Interviewer: The surface this nanobody covers is a set of beta strands and an adjoining loop on PaaD, a phenylacetic acid degradation thioesterase from Desulfurella.

The target is: MNVVEFLKENDQVSKWLNIDVVEAKEGYVCTQMTVRKGMLNAAGVCHGGVIFSLSDYTFAIASNIYGNVALAISANINFANAAKEGDVLIAKAKELNRTRKLGIYVITVERESDNKLIAVFNGEVFIKSESILKR

The starting binder is: QLQLVESGGGLVQAGGSLRLSCTASGFTIPNGWFRQGPGKEREFVASIGRYSGKPYYADSVKGRFTISRDNAKNTLYLQMNSLKSEDTAVYYCAARDPYASFGDGEYPYWGKGTRVTVSS

This is the structural model for those sequences.
Amino acid sequence: MNVVEFLKENDQVSKWLNIDVVEAKEGYVCTQMTVRKGMLNAAGVCHGGVIFSLSDYTFAIASNIYGNVALAISANINFANAAKEGDVLIAKAKELNRTRKLGIYVITVERESDNKLIAVFNGEVFIKSESILKR
Amino acid sequence: QLQLVESGGGLVQAGGSLRLSCTASGFTIPNGWFRQGPGKEREFVASIGRYSGKPYYADSVKGRFTISRDNAKNTLYLQMNSLKSEDTAVYYCAARDPYASFGDGEYPYWGKGTRVTVSS
Repeated sequence: MNVVEFLKENDQVSKWLNIDVVEAKEGYVCTQMTVRKGMLNAAGVCHGGVIFSLSDYTFAIASNIYGNVALAISANINFANAAKEGDVLIAKAKELNRTRKLGIYVITVERESDNKLIAVFNGEVFIKSESILKR
Repeated sequence: QLQLVESGGGLVQAGGSLRLSCTASGFTIPNGWFRQGPGKEREFVASIGRYSGKPYYADSVKGRFTISRDNAKNTLYLQMNSLKSEDTAVYYCAARDPYASFGDGEYPYWGKGTRVTVSS
């Protein structure tokens, strides 16, 4: 079992949201999710917390794919445009920098139908010597 | 280097059909069709979700046009049925860079276009 398979099987939030991993490799991760009625806020658009959760899962894969435990120490999201029920959201992580102790990532979320930017997520991890697959 | 080559354009009578093809050389598969009619701005016609495979259509072509792709051949298709004179345009295929982190949200790669003329 590799790290990506481990995260897919054990991350309960991603299962609840039905987030699919489209591609995952060192330095690049792509996920997708369809906005469902249960994800809408009071204004009838996709909840910002759901978009954050999509971004955070994509970030977790990207930062942990190397095998060491990588713990989020900073995360920020900016919402550019609303997403509606039925929209397919594509989240892409890019590794901006990785040292022995620190990793810096940007996740962009776009709507598949028109490529409109939905959100930008920035995250930083602390990298531990401990293996994520230790058990 | 990505190159996109359209084919299948031509002259057709109103009510007729044409099938456009777009073959890519490179790592990415084209996923969008656009057109530019005489004296008009380029407009969206159809796209297929790179990851989901879900088709998307402009309202003006829904029910008449069908987009599809063959990943093994690196080819995007547009089946155009029940053609109208208003469909007369140069048709362009386009591709996104799947690895761009900060995109402009646009299609950076375009073919040269193939002309479709619908006569009444």

What does that surface offer?

Designer: The target's strands mix hydrophobic residues such as Val22, Tyr28 and Ile90 with charged Glu23, Lys92 and Glu110. Its loop runs from Glu112 to Leu117. Both chains are numbered sequentially, without an antibody scheme. All structures and binding effects here are computed, and none has been checked by experiment.

Interviewer: What happens with G49R/P98G in the binder?

Designer: A large predicted loss. Binder Gly49 originally grazes target Glu112, and Pro98 makes backbone hydrogen bonds to target Tyr28 and Lys92. The mutant cannot be placed reliably. Crowding by arginine or a looser loop could be responsible.

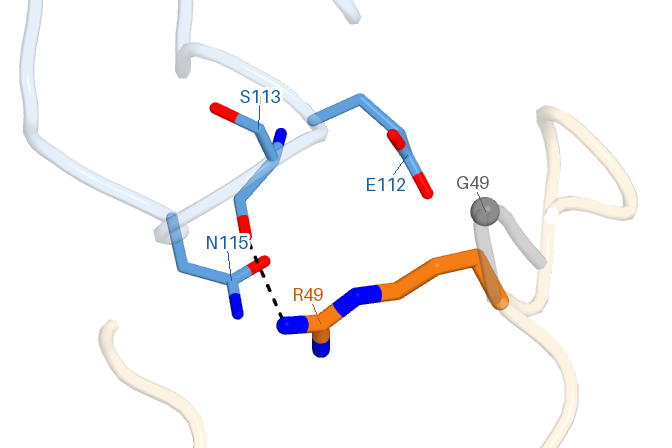
G49R is shown with target Glu112, Ser113 and Asn115, with the old side chain gray, the new orange and target residues blue. Each close-up shows one of several predicted models, with close polar atoms joined by dashes; the text follows the consensus of the predictions, so the two can differ.

Interviewer: And R50L/F102T?

Designer: This pair gives a predicted gain and becomes the working design. Position 50 only brushes target Glu112 either way. Phe102's packing on target Thr108 gives way to a Thr102 backbone hydrogen bond to Glu110. Binder Ala100 gains a backbone bond to target Lys92, and Gly103 to target Glu110 and Leu117. The binder loop may fit better, though neither mutation can be credited alone.

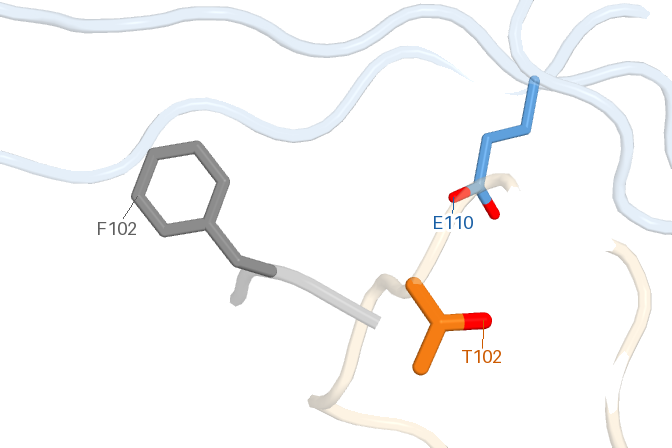
F102T is shown with target Glu110, the old binder overlaid on the new pose.

Interviewer: What about Y99S/G105E?

Designer: The result is a predicted loss. Binder Tyr99 hydrogen-bonds to target Glu23 and rests against it and Tyr28, whereas serine merely skims Lys94. Position 105 stays at the fringe, and binder Ala100 and Gly103 each lose a backbone bond. Either mutation could contribute.

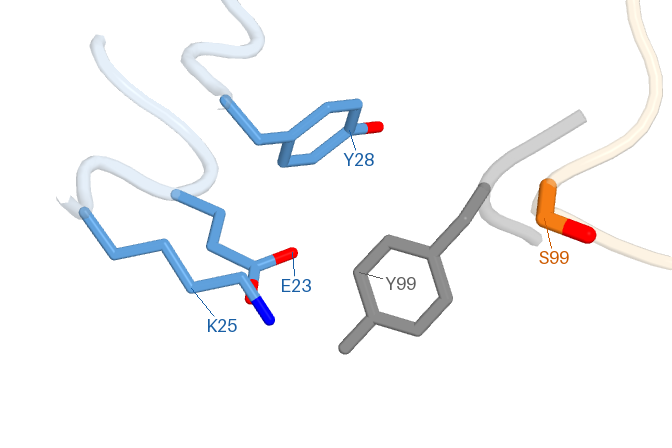
Y99S is shown with target Glu23, Lys25 and Tyr28.

Interviewer: How does L50R/Y51H fare?

Designer: It brings a predicted loss. Binder Tyr51 lies across target Val22, Cys30, Ile90 and Lys92, hydrogen-bonding to Lys92 and, through backbone, to Glu112. Histidine keeps only the Val22 contact, perhaps being too small and polar for this patch. Position 50 remains marginal, while binder Tyr99 loses its bond to target Glu23.

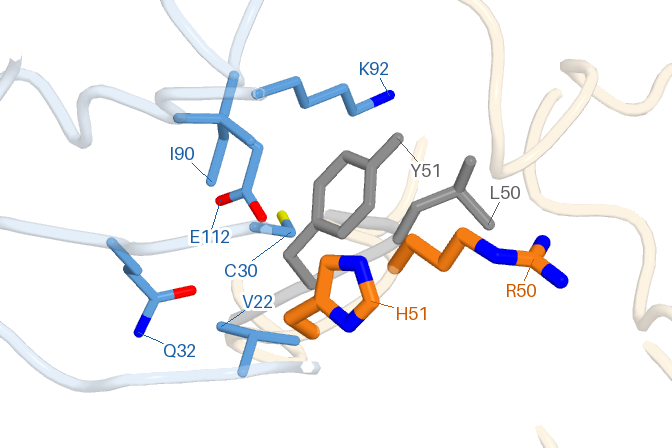
L50R/Y51H is shown with target Val22, Cys30, Gln32, Ile90, Lys92 and Glu112.

Interviewer: What does S52R do?

Designer: Predicted binding is about unchanged, so serine stays. Arginine trades serine's hydrogen bonds to target Glu112 for a salt bridge with Asp20. Binder Tyr51 also loses its packing on target Lys92 and its bond to Glu112. The exchanges seem to cancel.

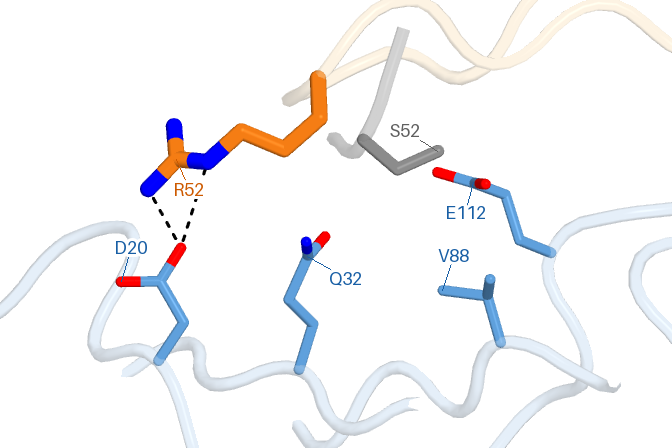
S52R is shown with target Asp20, Gln32, Val88 and Glu112.

Interviewer: And L50R/R96H?

Designer: That is a predicted loss. His96 keeps arginine's packing on target Asn115 and adds a hydrogen bond. However, Arg50 puts a positive charge near target Lys92, which may repel it, and binder Tyr99 loses its bond to target Glu23.

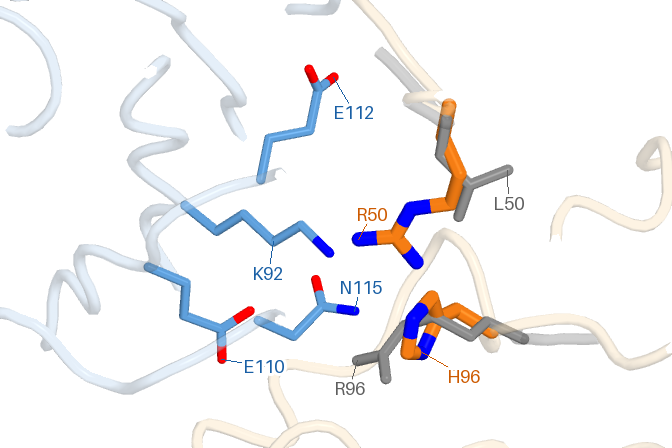
L50R/R96H is shown with target Lys92, Glu110, Glu112 and Asn115.

Interviewer: What about Y56H?

Designer: A loss is predicted. Binder Tyr56 hydrogen-bonds to target Glu112 and leans on both Glu112 and Ser113, but histidine retains only Ser113. Binder Leu50 and Tyr51 pick up contacts with target Glu112, apparently too little to replace the tyrosine's hydroxyl and reach.

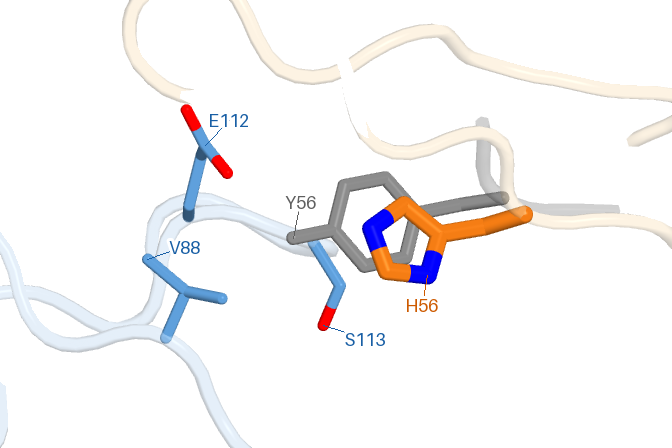
Y56H is shown with target Val88, Glu112 and Ser113.

Interviewer: How does Y51L/D104Y compare?

Designer: It comes out as a predicted loss. Leu51 still meets target Val22 and Ile90, but gives up Cys30, Lys92 and Glu112. Tyr104 settles against target Leu117, where aspartate only grazes the loop. Elsewhere, binder Ser47 and Thr102 gain hydrogen bonds while Tyr99 and Gly103 lose them. Hydrophobicity alone may not suffice at 51.

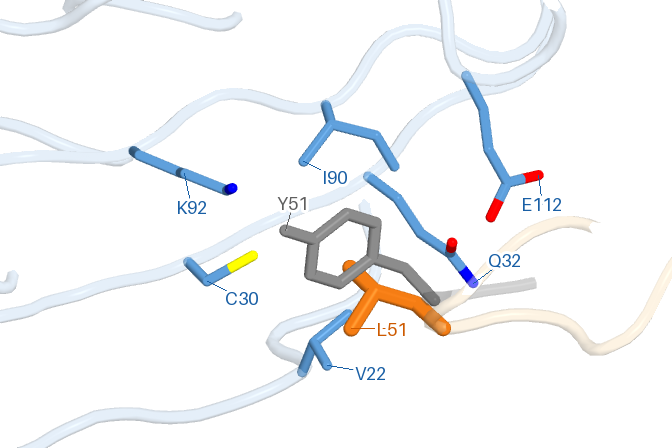
Y51L is shown with target Val22, Cys30, Gln32, Ile90, Lys92 and Glu112.

Interviewer: And T28I?

Designer: A predicted gain makes this mutant the working design. Neither residue at binder position 28 holds a steady contact with the target. Binder Ser101 gains a hydrogen bond to target Glu110, and Thr102 to the backbone of target Asn115. The effect seems indirect, and the contacts do not show how it arises.

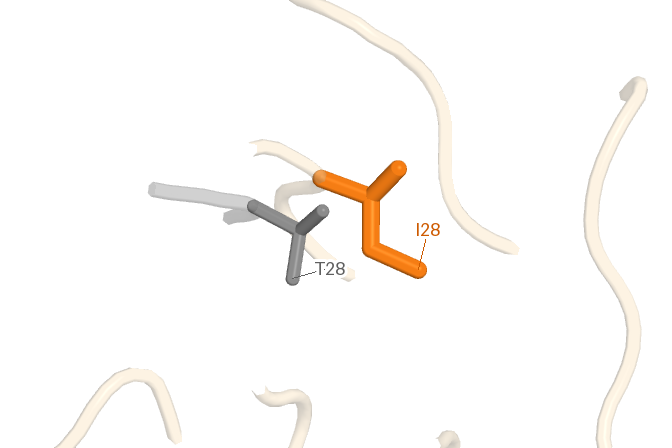
T28I is shown with no target residue close enough to draw.

Interviewer: What happens with L50R/P98L?

Designer: The predicted loss is large. Arg50 again approaches the like charge of target Lys92. Leu98 drops proline's backbone bond to that lysine and hardly reaches target Tyr28, while binder Tyr99 and Thr102 lose hydrogen bonds. Proline may brace the binder loop, but its role cannot be separated from the added charge.

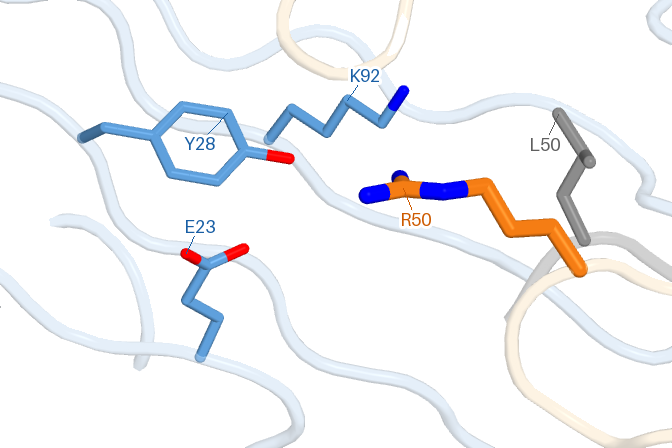
L50R is shown with target Glu23, Tyr28 and Lys92.

Interviewer: What about Y99V?

Designer: It gives a predicted loss. Valine still touches target Tyr28 but has no hydroxyl for Glu23. Binder Ser101 gains packing on target Thr108, though the bonds that came with T28I vanish. This site seems to suit a ring with a polar tip.

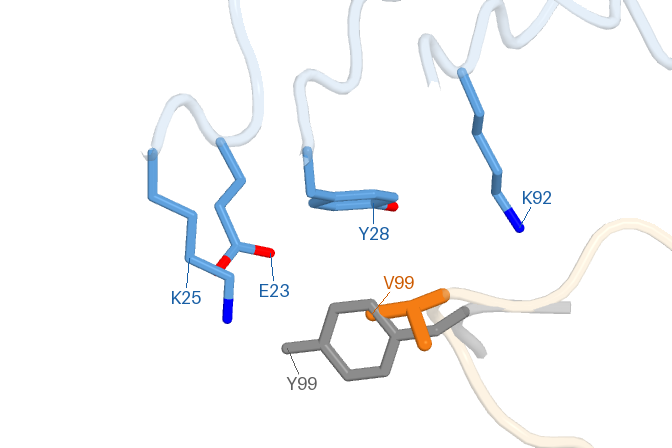
Y99V is shown with target Glu23, Lys25, Tyr28 and Lys92.

Interviewer: And G105E alone?

Designer: A large predicted loss. Both residues only skirt the target loop, yet binder Arg96 loses a salt bridge to target Glu110 and a hydrogen bond to Asn115, both present in the working design. Added contacts at binder Tyr51 and Pro98 do not compensate. Glutamate may divert Arg96 or disfavor a bend that glycine allows.

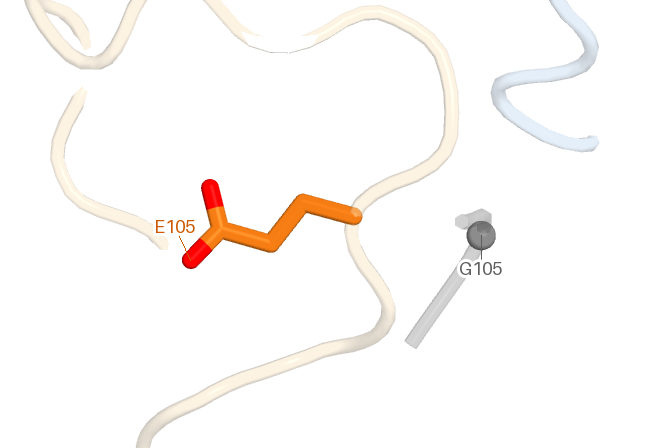
G105E is shown with the old binder overlaid on the new pose and no target residue close enough to draw.

Interviewer: How does S101T fare?

Designer: The prediction is about level, and serine stays. Threonine swaps a hydrogen bond to target Glu110 for one to Thr108 and nestles against both. Binder Thr102 loses its bond to target Asn115, possibly offsetting the added packing.

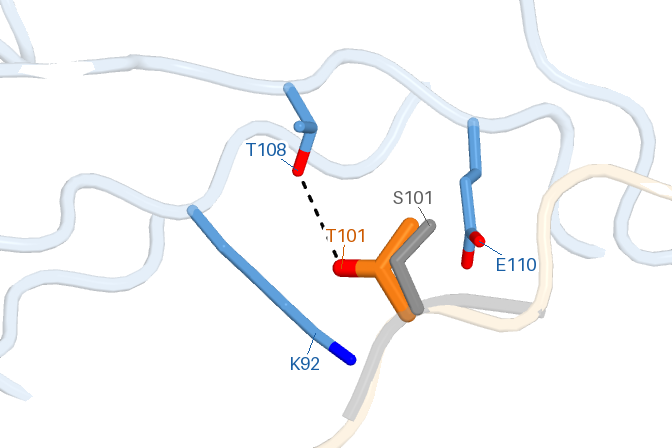
S101T is shown with target Lys92, Thr108 and Glu110.

Interviewer: And G103A?

Designer: No real change is predicted, so glycine remains. In the working design it lightly touches target Glu110, Asn115 and Leu117. Alanine makes no lasting contact, and binder Ser101 loses its bond to target Glu110, suggesting that bond is dispensable.

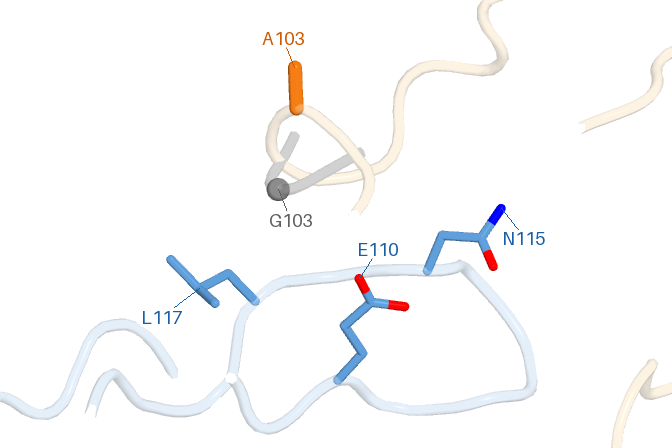
G103A is shown with target Glu110, Asn115 and Leu117.

Interviewer: What does Y56M/Y107L do?

Designer: It produces a large predicted loss. Met56 keeps target Ser113 but loses Glu112, as histidine does. Leu107 gives up tyrosine's faint contact with target Asn115, and binder Ser101 loses its bond to target Glu110. The pairing leaves each mutation's share unclear.

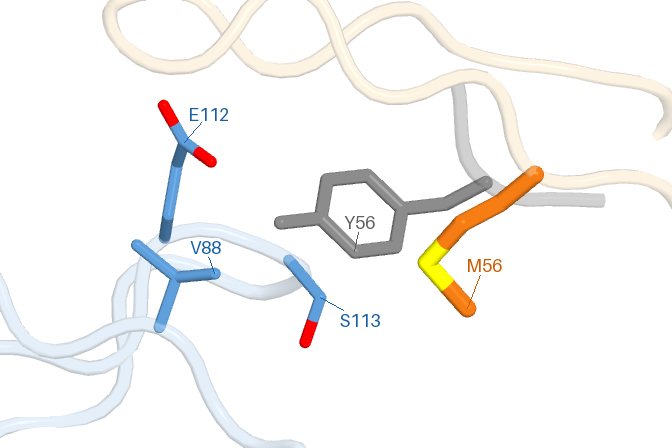
Y56M is shown with target Val88, Glu112 and Ser113.

Interviewer: And T102L/D104T?

Designer: This mutant shows a predicted gain and becomes the working design. Leu102 keeps the backbone bond to target Glu110 and packs against Asn115 instead of hydrogen-bonding to it. Thr104 turns aspartate's glancing contact with target Lys116 into a backbone hydrogen bond. Binder Ser101 shifts from target Glu110 to Thr108, and binder Arg96 stops packing on Asn115. Shedding negative charge near the acidic target loop may help, though neither mutation is isolated.

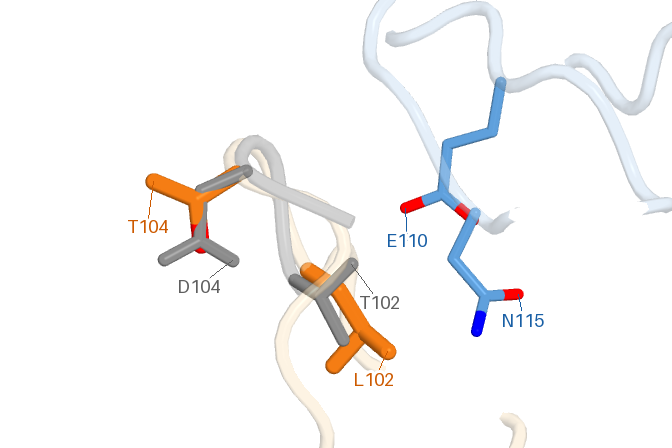
T102L/D104T is shown with target Glu110 and Asn115.

Interviewer: Which design is best overall?

Designer: The one carrying T28I/R50L/F102L/D104T, a large predicted gain over the start, with a confidently modelled interface.

Its sequence is: QLQLVESGGGLVQAGGSLRLSCTASGFIIPNGWFRQGPGKEREFVASIGLYSGKPYYADSVKGRFTISRDNAKNTLYLQMNSLKSEDTAVYYCAARDPYASLGTGEYPYWGKGTRVTVSS

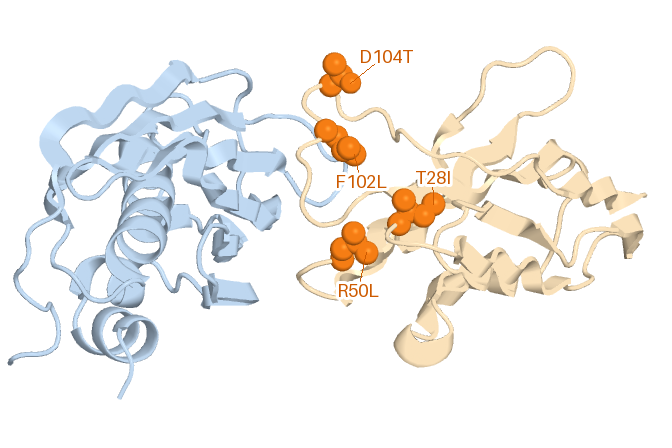
The final complex shows the target in pale blue, the binder in pale orange and side chains that differ from the start as orange spheres.

Interviewer: So what does this target want from a binder?

Designer: The predictions favor tyrosines that both pack and hydrogen-bond: binder Tyr51 on the target patch around Ile90 and Lys92, Tyr56 at target Glu112, and Tyr99 at target Glu23 and Tyr28. They also favor binder Arg96 paired with target Glu110, and backbone bonds along binder residues 98 to 104, with leucine at 102 and threonine at 104. Binder Ile28 appears to help from outside the interface. They argue against replacing those tyrosines or putting glutamate at 105 and, less certainly because the mutations come in pairs, against arginine at 49 or 50 and removing Pro98.